# Substitutions in a minibinder for a fibronectin type-III domain-containing protein

The target is a fibronectin type-III domain-containing protein from Desulfobacterales.

Target sequence: MNINFKSFVVGFVALMWLSASAYAGSLATPELDAPKDKAKNQVLTTVLKWKPVPGAKGYRVFVSASDAIKNLVPGAACKDCFVDEKTDKPTYQIPPKRLKKDIPYFWTVRAVSGTEEGPVAPVRSYTMASTFFMDMD

Starting binder sequence: DEILLPVIKSAESVLINFKIVKKSNLSKKEKKELFKSLIKILNFLKKILEIEKKLDPDEMDEFVIKSTQELINHIKKKI

Folding the sequences together gives this model.
Amino acid sequence: MNINFKSFVVGFVALMWLSASAYAGSLATPELDAPKDKAKNQVLTTVLKWKPVPGAKGYRVFVSASDAIKNLVPGAACKDCFVDEKTDKPTYQIPPKRLKKDIPYFWTVRAVSGTEEGPVAPVRSYTMASTFFMDMD
Amino acid sequence: DEILLPVIKSAESVLINFKIVKKSNLSKKEKKELFKSLIKILNFLKKILEIEKKLDPDEMDEFVIKSTQELINHIKKKI
Repeated sequence: MNINFKSFVVGFVALMWLSASAYAGSLATPELDAPKDKAKNQVLTTVLKWKPVPGAKGYRVFVSASDAIKNLVPGAACKDCFVDEKTDKPTYQIPPKRLKKDIPYFWTVRAVSGTEEGPVAPVRSYTMASTFFMDMD
Repeated sequence: DEILLPVIKSAESVLINFKIVKKSNLSKKEKKELFKSLIKILNFLKKILEIEKKLDPDEMDEFVIKSTQELINHIKKKI
């Protein structure tokens, strides 16, 4: 009798289902990746990057001239932002014409799944280079 | 329409190729001809940028045009 094999198969299947259920839990705060906080001399094509959030179907990205975006609660829109947009990827390319020269940019992200929104990440800032093509050599 | 971003990325690719050609084992003559070709590409990109500026004016258009010209001037100095 192969009782140990049947018990193993049932246990393995249960583990797969438990893992899937745990993975679909509440939306965590995203871990921001790039640019690093207070990064300087960033290029106009800088891509905002963060680690994927388990259970997220997408993300909501905010970019502003003000760090007041740190106070955004889940579900809140940002009226004064240059960017308040959704993406299905853990990256976001800011359209160049949303940017202004000579200011710091503050940005954050929250995970989204349907109508559920998680907390915003700790706000990061960066500044753009004074010329677009730094390090031409 | 978002023409500006693809053009910017194309100019970045020219800069990458400039660095590759500069560090290569190619002859001085071959490098010079490739640098001239890169400058022709950047001049073409500037024409697209000028059209984009006319269609949808913004301060970023001027910044990108100025920066592209600075790259052209930089490559010319290496010829």

All structures and binding effects described here are computed, and only experiments could confirm them.

## The edge of helix 3

The short version for E70Q: likely no change in predicted binding. Glu70, in the binder's third helix, only grazes the target's Thr131 and Met136, and glutamine does the same. The substitution removes a negative charge while keeping the side chain's length, and since that charge has no salt-bridge partner on the target, there seems to be little to lose. Elsewhere, the binder's Asp1 comes to rest against the target's Lys97. The starting design remains the current lead.

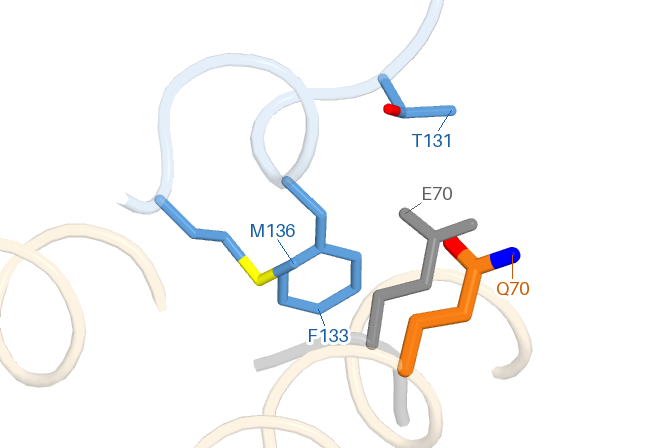
Close-up of E70Q with the target's Thr131, Phe133 and Met136, showing the old side chain in gray, the new one in orange and target residues in blue. The close-ups each come from a single predicted structure, whose polar contacts are dashed; the discussion ignores those that don't recur across predictions.

One would expect the E70I variant, compared with the current lead, to bind the target just as tightly. Where glutamate brushes past the target's Met136, isoleucine sits against it, a natural pairing of two nonpolar side chains. The binder's Asp1 again reaches the target's Lys97, and its Glu12 meets the target's Phe133. These extra contacts bring no predicted benefit, so the substitution is not kept. With charged, polar and hydrophobic residues faring alike, position 70 appears to be peripheral.

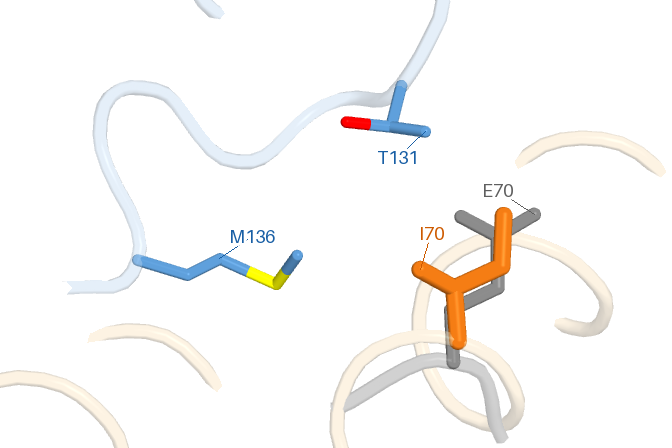
Close-up of E70I with the target's Thr131 and Met136.

## Around the target's Pro96 and Lys97

For the L5K variant, predicted binding to the target deteriorates. Leu5, in the binder's first helix, lies against the target's Gln93, on a strand, and Pro96, in a helical stretch. With lysine here, the model cannot place the binder reliably, so there are no new contacts to compare. A plausible reading is that the proline ring suits a nonpolar neighbor, and that a positive charge is unwelcome so near the target's Lys97. Leu5 stays.

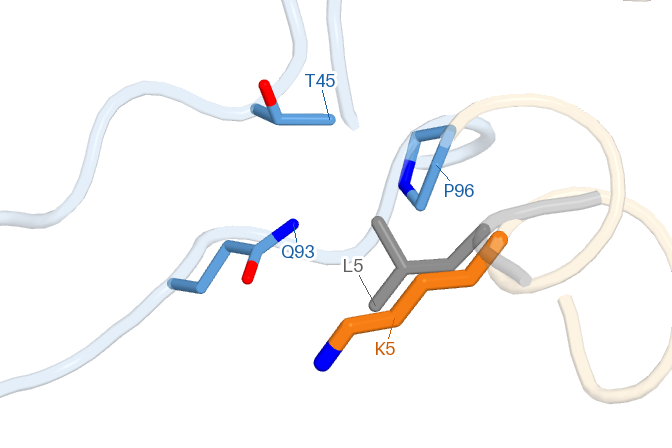
Close-up of L5K with the target's Thr45, Gln93 and Pro96.

E52A is predicted to render the binder much less potent at binding the target. Glu52, in the binder's second helix, forms a salt bridge with the target's Lys97. Alanine has neither the reach nor the charge to do so, and the variant yields no trustworthy bound arrangement. The binder's Asp56 and Asp61 also pair with this lysine in the current lead, but they apparently cannot make up for the missing glutamate. Glu52 is retained.

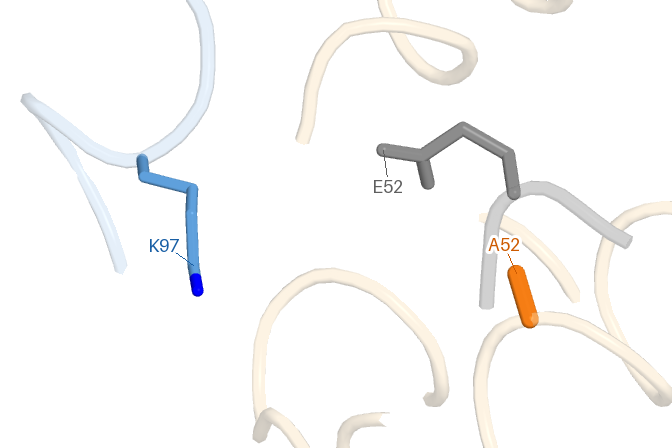
Close-up of E52A with the target's Lys97.

Judged against the current lead, the D58E variant's modelled hold on the target is neither firmer nor looser. Asp58 sits in the binder's loop between helices 2 and 3, touching the target's Lys97 without forming a salt bridge. Glutamate keeps the charge, adds one methylene group and makes the same kind of contact. The binder's Met60 loses touch with the target's Lys101, at no evident cost. The extra reach seems to offer nothing, and the current lead stands.

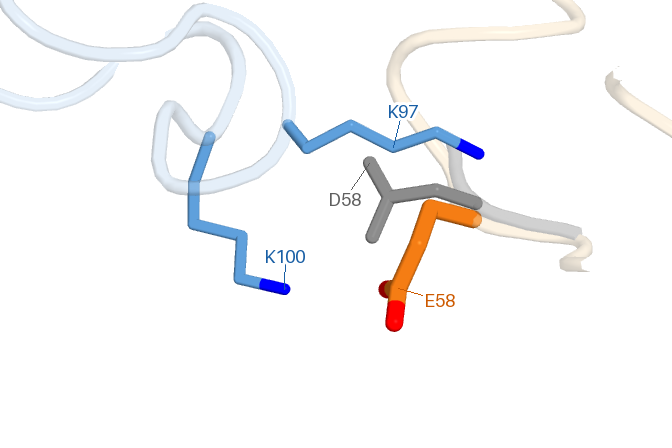
Close-up of D58E with the target's Lys97 and Lys100.

The short version for P57A: binding is likely unchanged in the prediction. Pro57, in the same binder loop, has only a glancing contact with the target's Lys97, as does the alanine that replaces it. Proline restricts the backbone and alanine frees it somewhat, so the result suggests that this loop does not need the ring to present its acidic residues. The substitution is not carried forward.

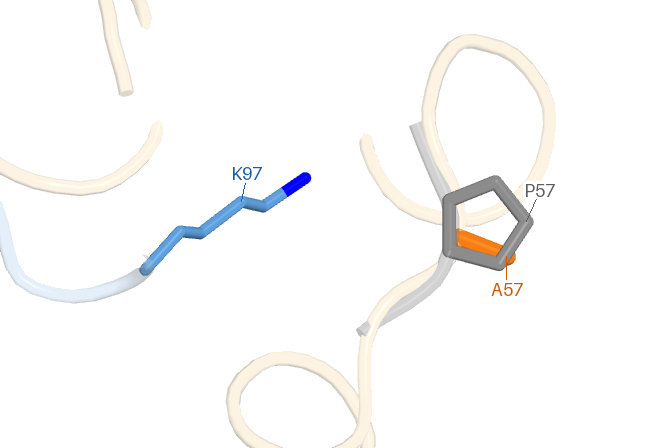
Close-up of P57A with the target's Lys97.

## The target-facing sides of helices 3 and 1

One would expect the F63S variant, compared with the current lead, to bind the target far more weakly. Phe63, in the binder's third helix, nestles among the target's Leu44, Lys101, Ser130, Thr131 and Phe132, bringing separate loop segments into contact with a single ring. With serine, the model finds no dependable way to seat the binder. A small hydroxyl side chain presumably leaves this largely nonpolar site unfilled, which marks Phe63 as a likely anchor. It stays in place.

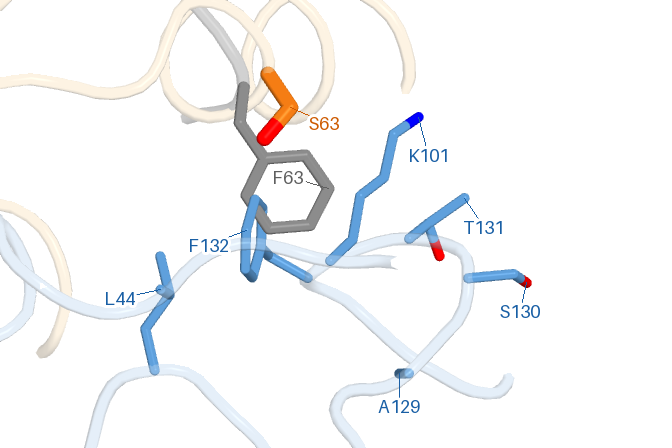
Close-up of F63S with the target's Leu44, Lys101, Ala129, Ser130, Thr131 and Phe132.

For the L5V variant, binding to the target probably persists unchanged, as modelled. Valine is shorter than leucine but still rests on the target's Gln93 and Pro96. The binder's Glu12 no longer lies against the target's Thr45, and its Phe63 draws away from the target's Ser130, without apparent penalty. Taken with the lysine variant, this suggests that nonpolar character matters more than exact size at position 5. The current lead keeps leucine.

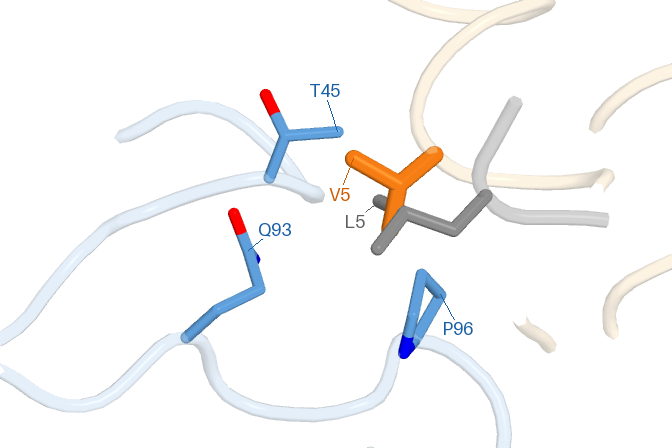
Close-up of L5V with the target's Thr45, Gln93 and Pro96.

S67G is predicted to render the binder more potent at binding the target. Ser67, one turn along helix 3 from Phe63, hydrogen-bonds to the backbone of the target's Phe132 and presses against both Phe132 and Phe133. Glycine gives up that bond and only skims the two residues, while the binder's Val64 gains a contact with the target's Phe132.

Glycine usually destabilizes a helix, so a gain that also costs a hydrogen bond is instructive. Removing the side chain may let the helix settle more comfortably against the aromatic rings, with the new nonpolar contact outweighing the loss. This variant becomes the current lead.

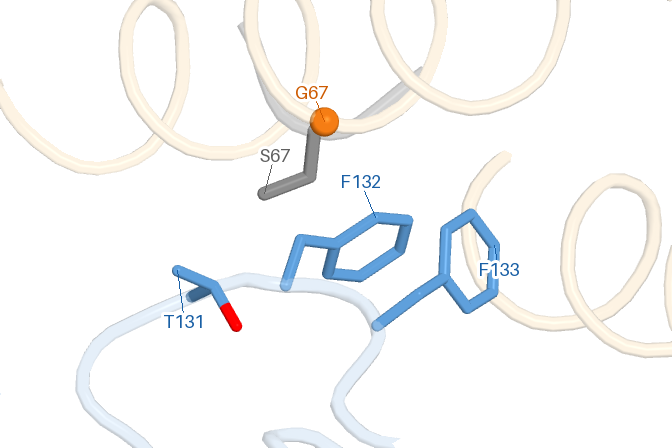
Close-up of S67G with the target's Thr131, Phe132 and Phe133.

Judged against the current lead, now carrying Gly67, the K22R variant's predicted hold on the target is about equally firm. Lys22, in the binder's first helix, forms a salt bridge with Asp137 at the end of the target chain. Arginine keeps the positive charge but merely lies against Asp137, while the binder's His74 gains a hydrogen bond to the backbone of the target's Met136. The changes may offset each other, or this outlying salt bridge may contribute little. Lys22 stays.

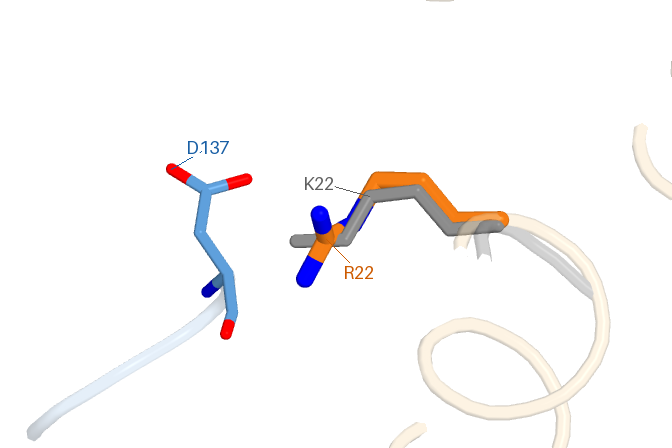
Close-up of K22R with the target's Asp137.

The short version for G67V: likely worse binding, by the model's estimate. Valine fills the space that glycine leaves open and contacts the target's Thr131, Phe132 and Phe133, but other parts of helix 3 lose their grip. The binder's Phe63 parts from the target's Phe132, its Met60 leaves the target's Lys101, and its Glu59 loses a hydrogen bond to that lysine's backbone. The branched side chain seems to act as a wedge. Since glycine outperforms both serine and valine, this spot probably needs clearance, and Gly67 is kept.

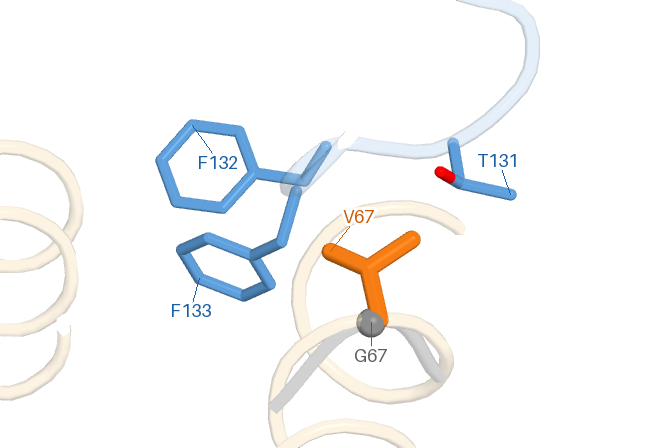
Close-up of G67V with the target's Thr131, Phe132 and Phe133, the old binder being overlaid on the new pose.

One would expect the K9H variant to bind the target as tightly as the current lead does. Lys9, in the binder's first helix, leans on the target's Thr45, and histidine preserves that contact with a shorter, mostly uncharged side chain. The binder's Phe63 loses its contact with the target's Leu44, though with no noticeable effect on the outcome. A full positive charge seems dispensable here, but histidine offers no advantage and is not adopted.

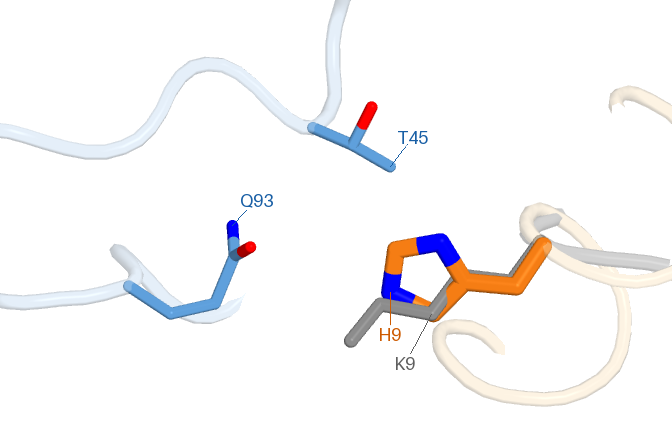
Close-up of K9H with the target's Thr45 and Gln93.

For the L4F variant, computed binding to the target improves. Leu4, near the start of the binder's first helix, lies against the target's Pro96 and Lys97, and phenylalanine keeps both partners. A flat aromatic ring can cover a proline ring and the hydrocarbon stem of a lysine more broadly than leucine can, which may explain the gain. Small adjustments elsewhere could also contribute: the binder's Lys9 now hydrogen-bonds to the target's Gln93, and its Glu59 meets the target's Lys100. L4F joins S67G in the current lead.

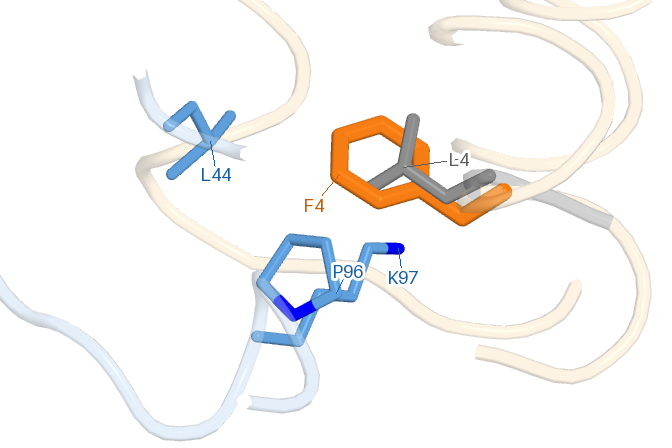
Close-up of L4F with the target's Leu44, Pro96 and Lys97.

## Along the target's C-terminal loop

Together, A11S and T68N are predicted to render the binder more potent at binding the target. In the current lead, Ala11 in helix 1 and Thr68 in helix 3 both make only faint contact with the target's Phe132 and Phe133. Ser11 remains just as lightly engaged, and Asn68 grazes only Phe133. The one gain is between the binder's Glu12 and the target's Phe132. These contacts do little to explain the improvement, and neither substitution can be credited alone. Both enter the current lead.

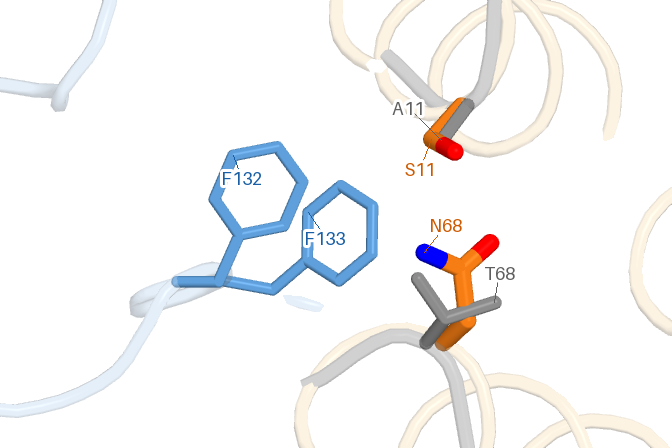
Close-up of A11S and T68N with the target's Phe132 and Phe133.

Judged against this lead, the S11M variant's predicted hold on the target is looser. Methionine reaches the target's Phe132 and Phe133 and makes the fuller contact that serine lacks, while the binder's Phe4 loses touch with the target's Leu44. Methionine often pairs well with aromatic rings, but here its bulk may nudge helix 1 out of position. As at position 67, more contact with these phenylalanines does not mean better predicted binding. Ser11 stays.

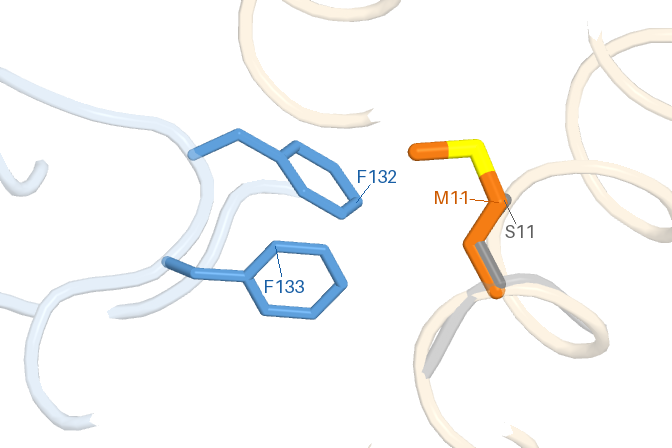
Close-up of S11M with the target's Phe132 and Phe133.

The short version for K19L with D61Y: likely weaker binding, as predicted against the current lead. Lys19, in the binder's first helix, forms a salt bridge and a backbone hydrogen bond with the target's Asp135, and lies along its Met136 and Asp137. Leucine keeps only a contact with Asp137. In helix 3, the binder's Asp61 has a salt bridge to the target's Lys97, whereas tyrosine simply rests against it.

The start of the binder also loses contacts with the target: Asp1 with Pro96, Phe4 with Leu44, and Lys9 its hydrogen bond with Gln93. Giving up charge pairs is a plausible cause of the decline, but the blame cannot be divided between the two substitutions. Neither is kept.

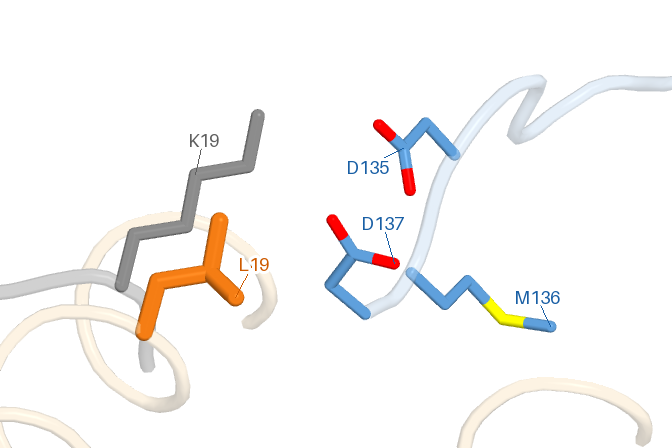
Close-up of K19L with the target's Asp135, Met136 and Asp137.

## What the target wants from a binder

The best design overall carries L4F, A11S, S67G and T68N. It is predicted to bind far better than the starting design, and its interface is modelled with confidence.

Final binder sequence: DEIFLPVIKSSESVLINFKIVKKSNLSKKEKKELFKSLIKILNFLKKILEIEKKLDPDEMDEFVIKGNQELINHIKKKI

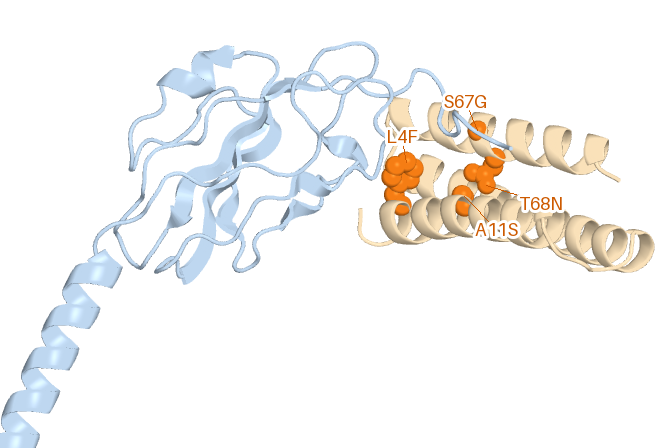
The whole final complex, with the target in pale blue, the binder in pale orange and the side chains that differ from the start as orange spheres.

The predictions favor a nonpolar core with complementary charges around it. The binder's Phe63 anchors helix 3 between the target's Leu44 and Phe132, while the target's Pro96 suits an aromatic ring at binder position 4 and leucine or valine at position 5. The binder's Ile8, Leu15, Met60, Val64 and Leu71 extend this nonpolar surface, though none is varied here.

The target's Lys97 calls for acidic partners, most clearly the binder's Glu52, supported by Asp56 and Asp61. The target's Asp135 and Asp137 are met by the binder's Lys19, Lys22 and Lys78, although the evidence for keeping Lys19 and Asp61 comes only from their joint replacement. Beside the target's Phe132 and Phe133, the predictions favor leaving room: glycine at binder position 67 and a small residue at 11, with Ser11 and Asn68 supported as a pair.

Binder positions 9, 22, 57, 58 and 70 tolerate the substitutions tried. The predictions argue against shrinking Phe63 to serine, stripping away the Glu52 carboxylate, putting lysine at position 5, and adding bulk at 11 or 67 merely to make more contact.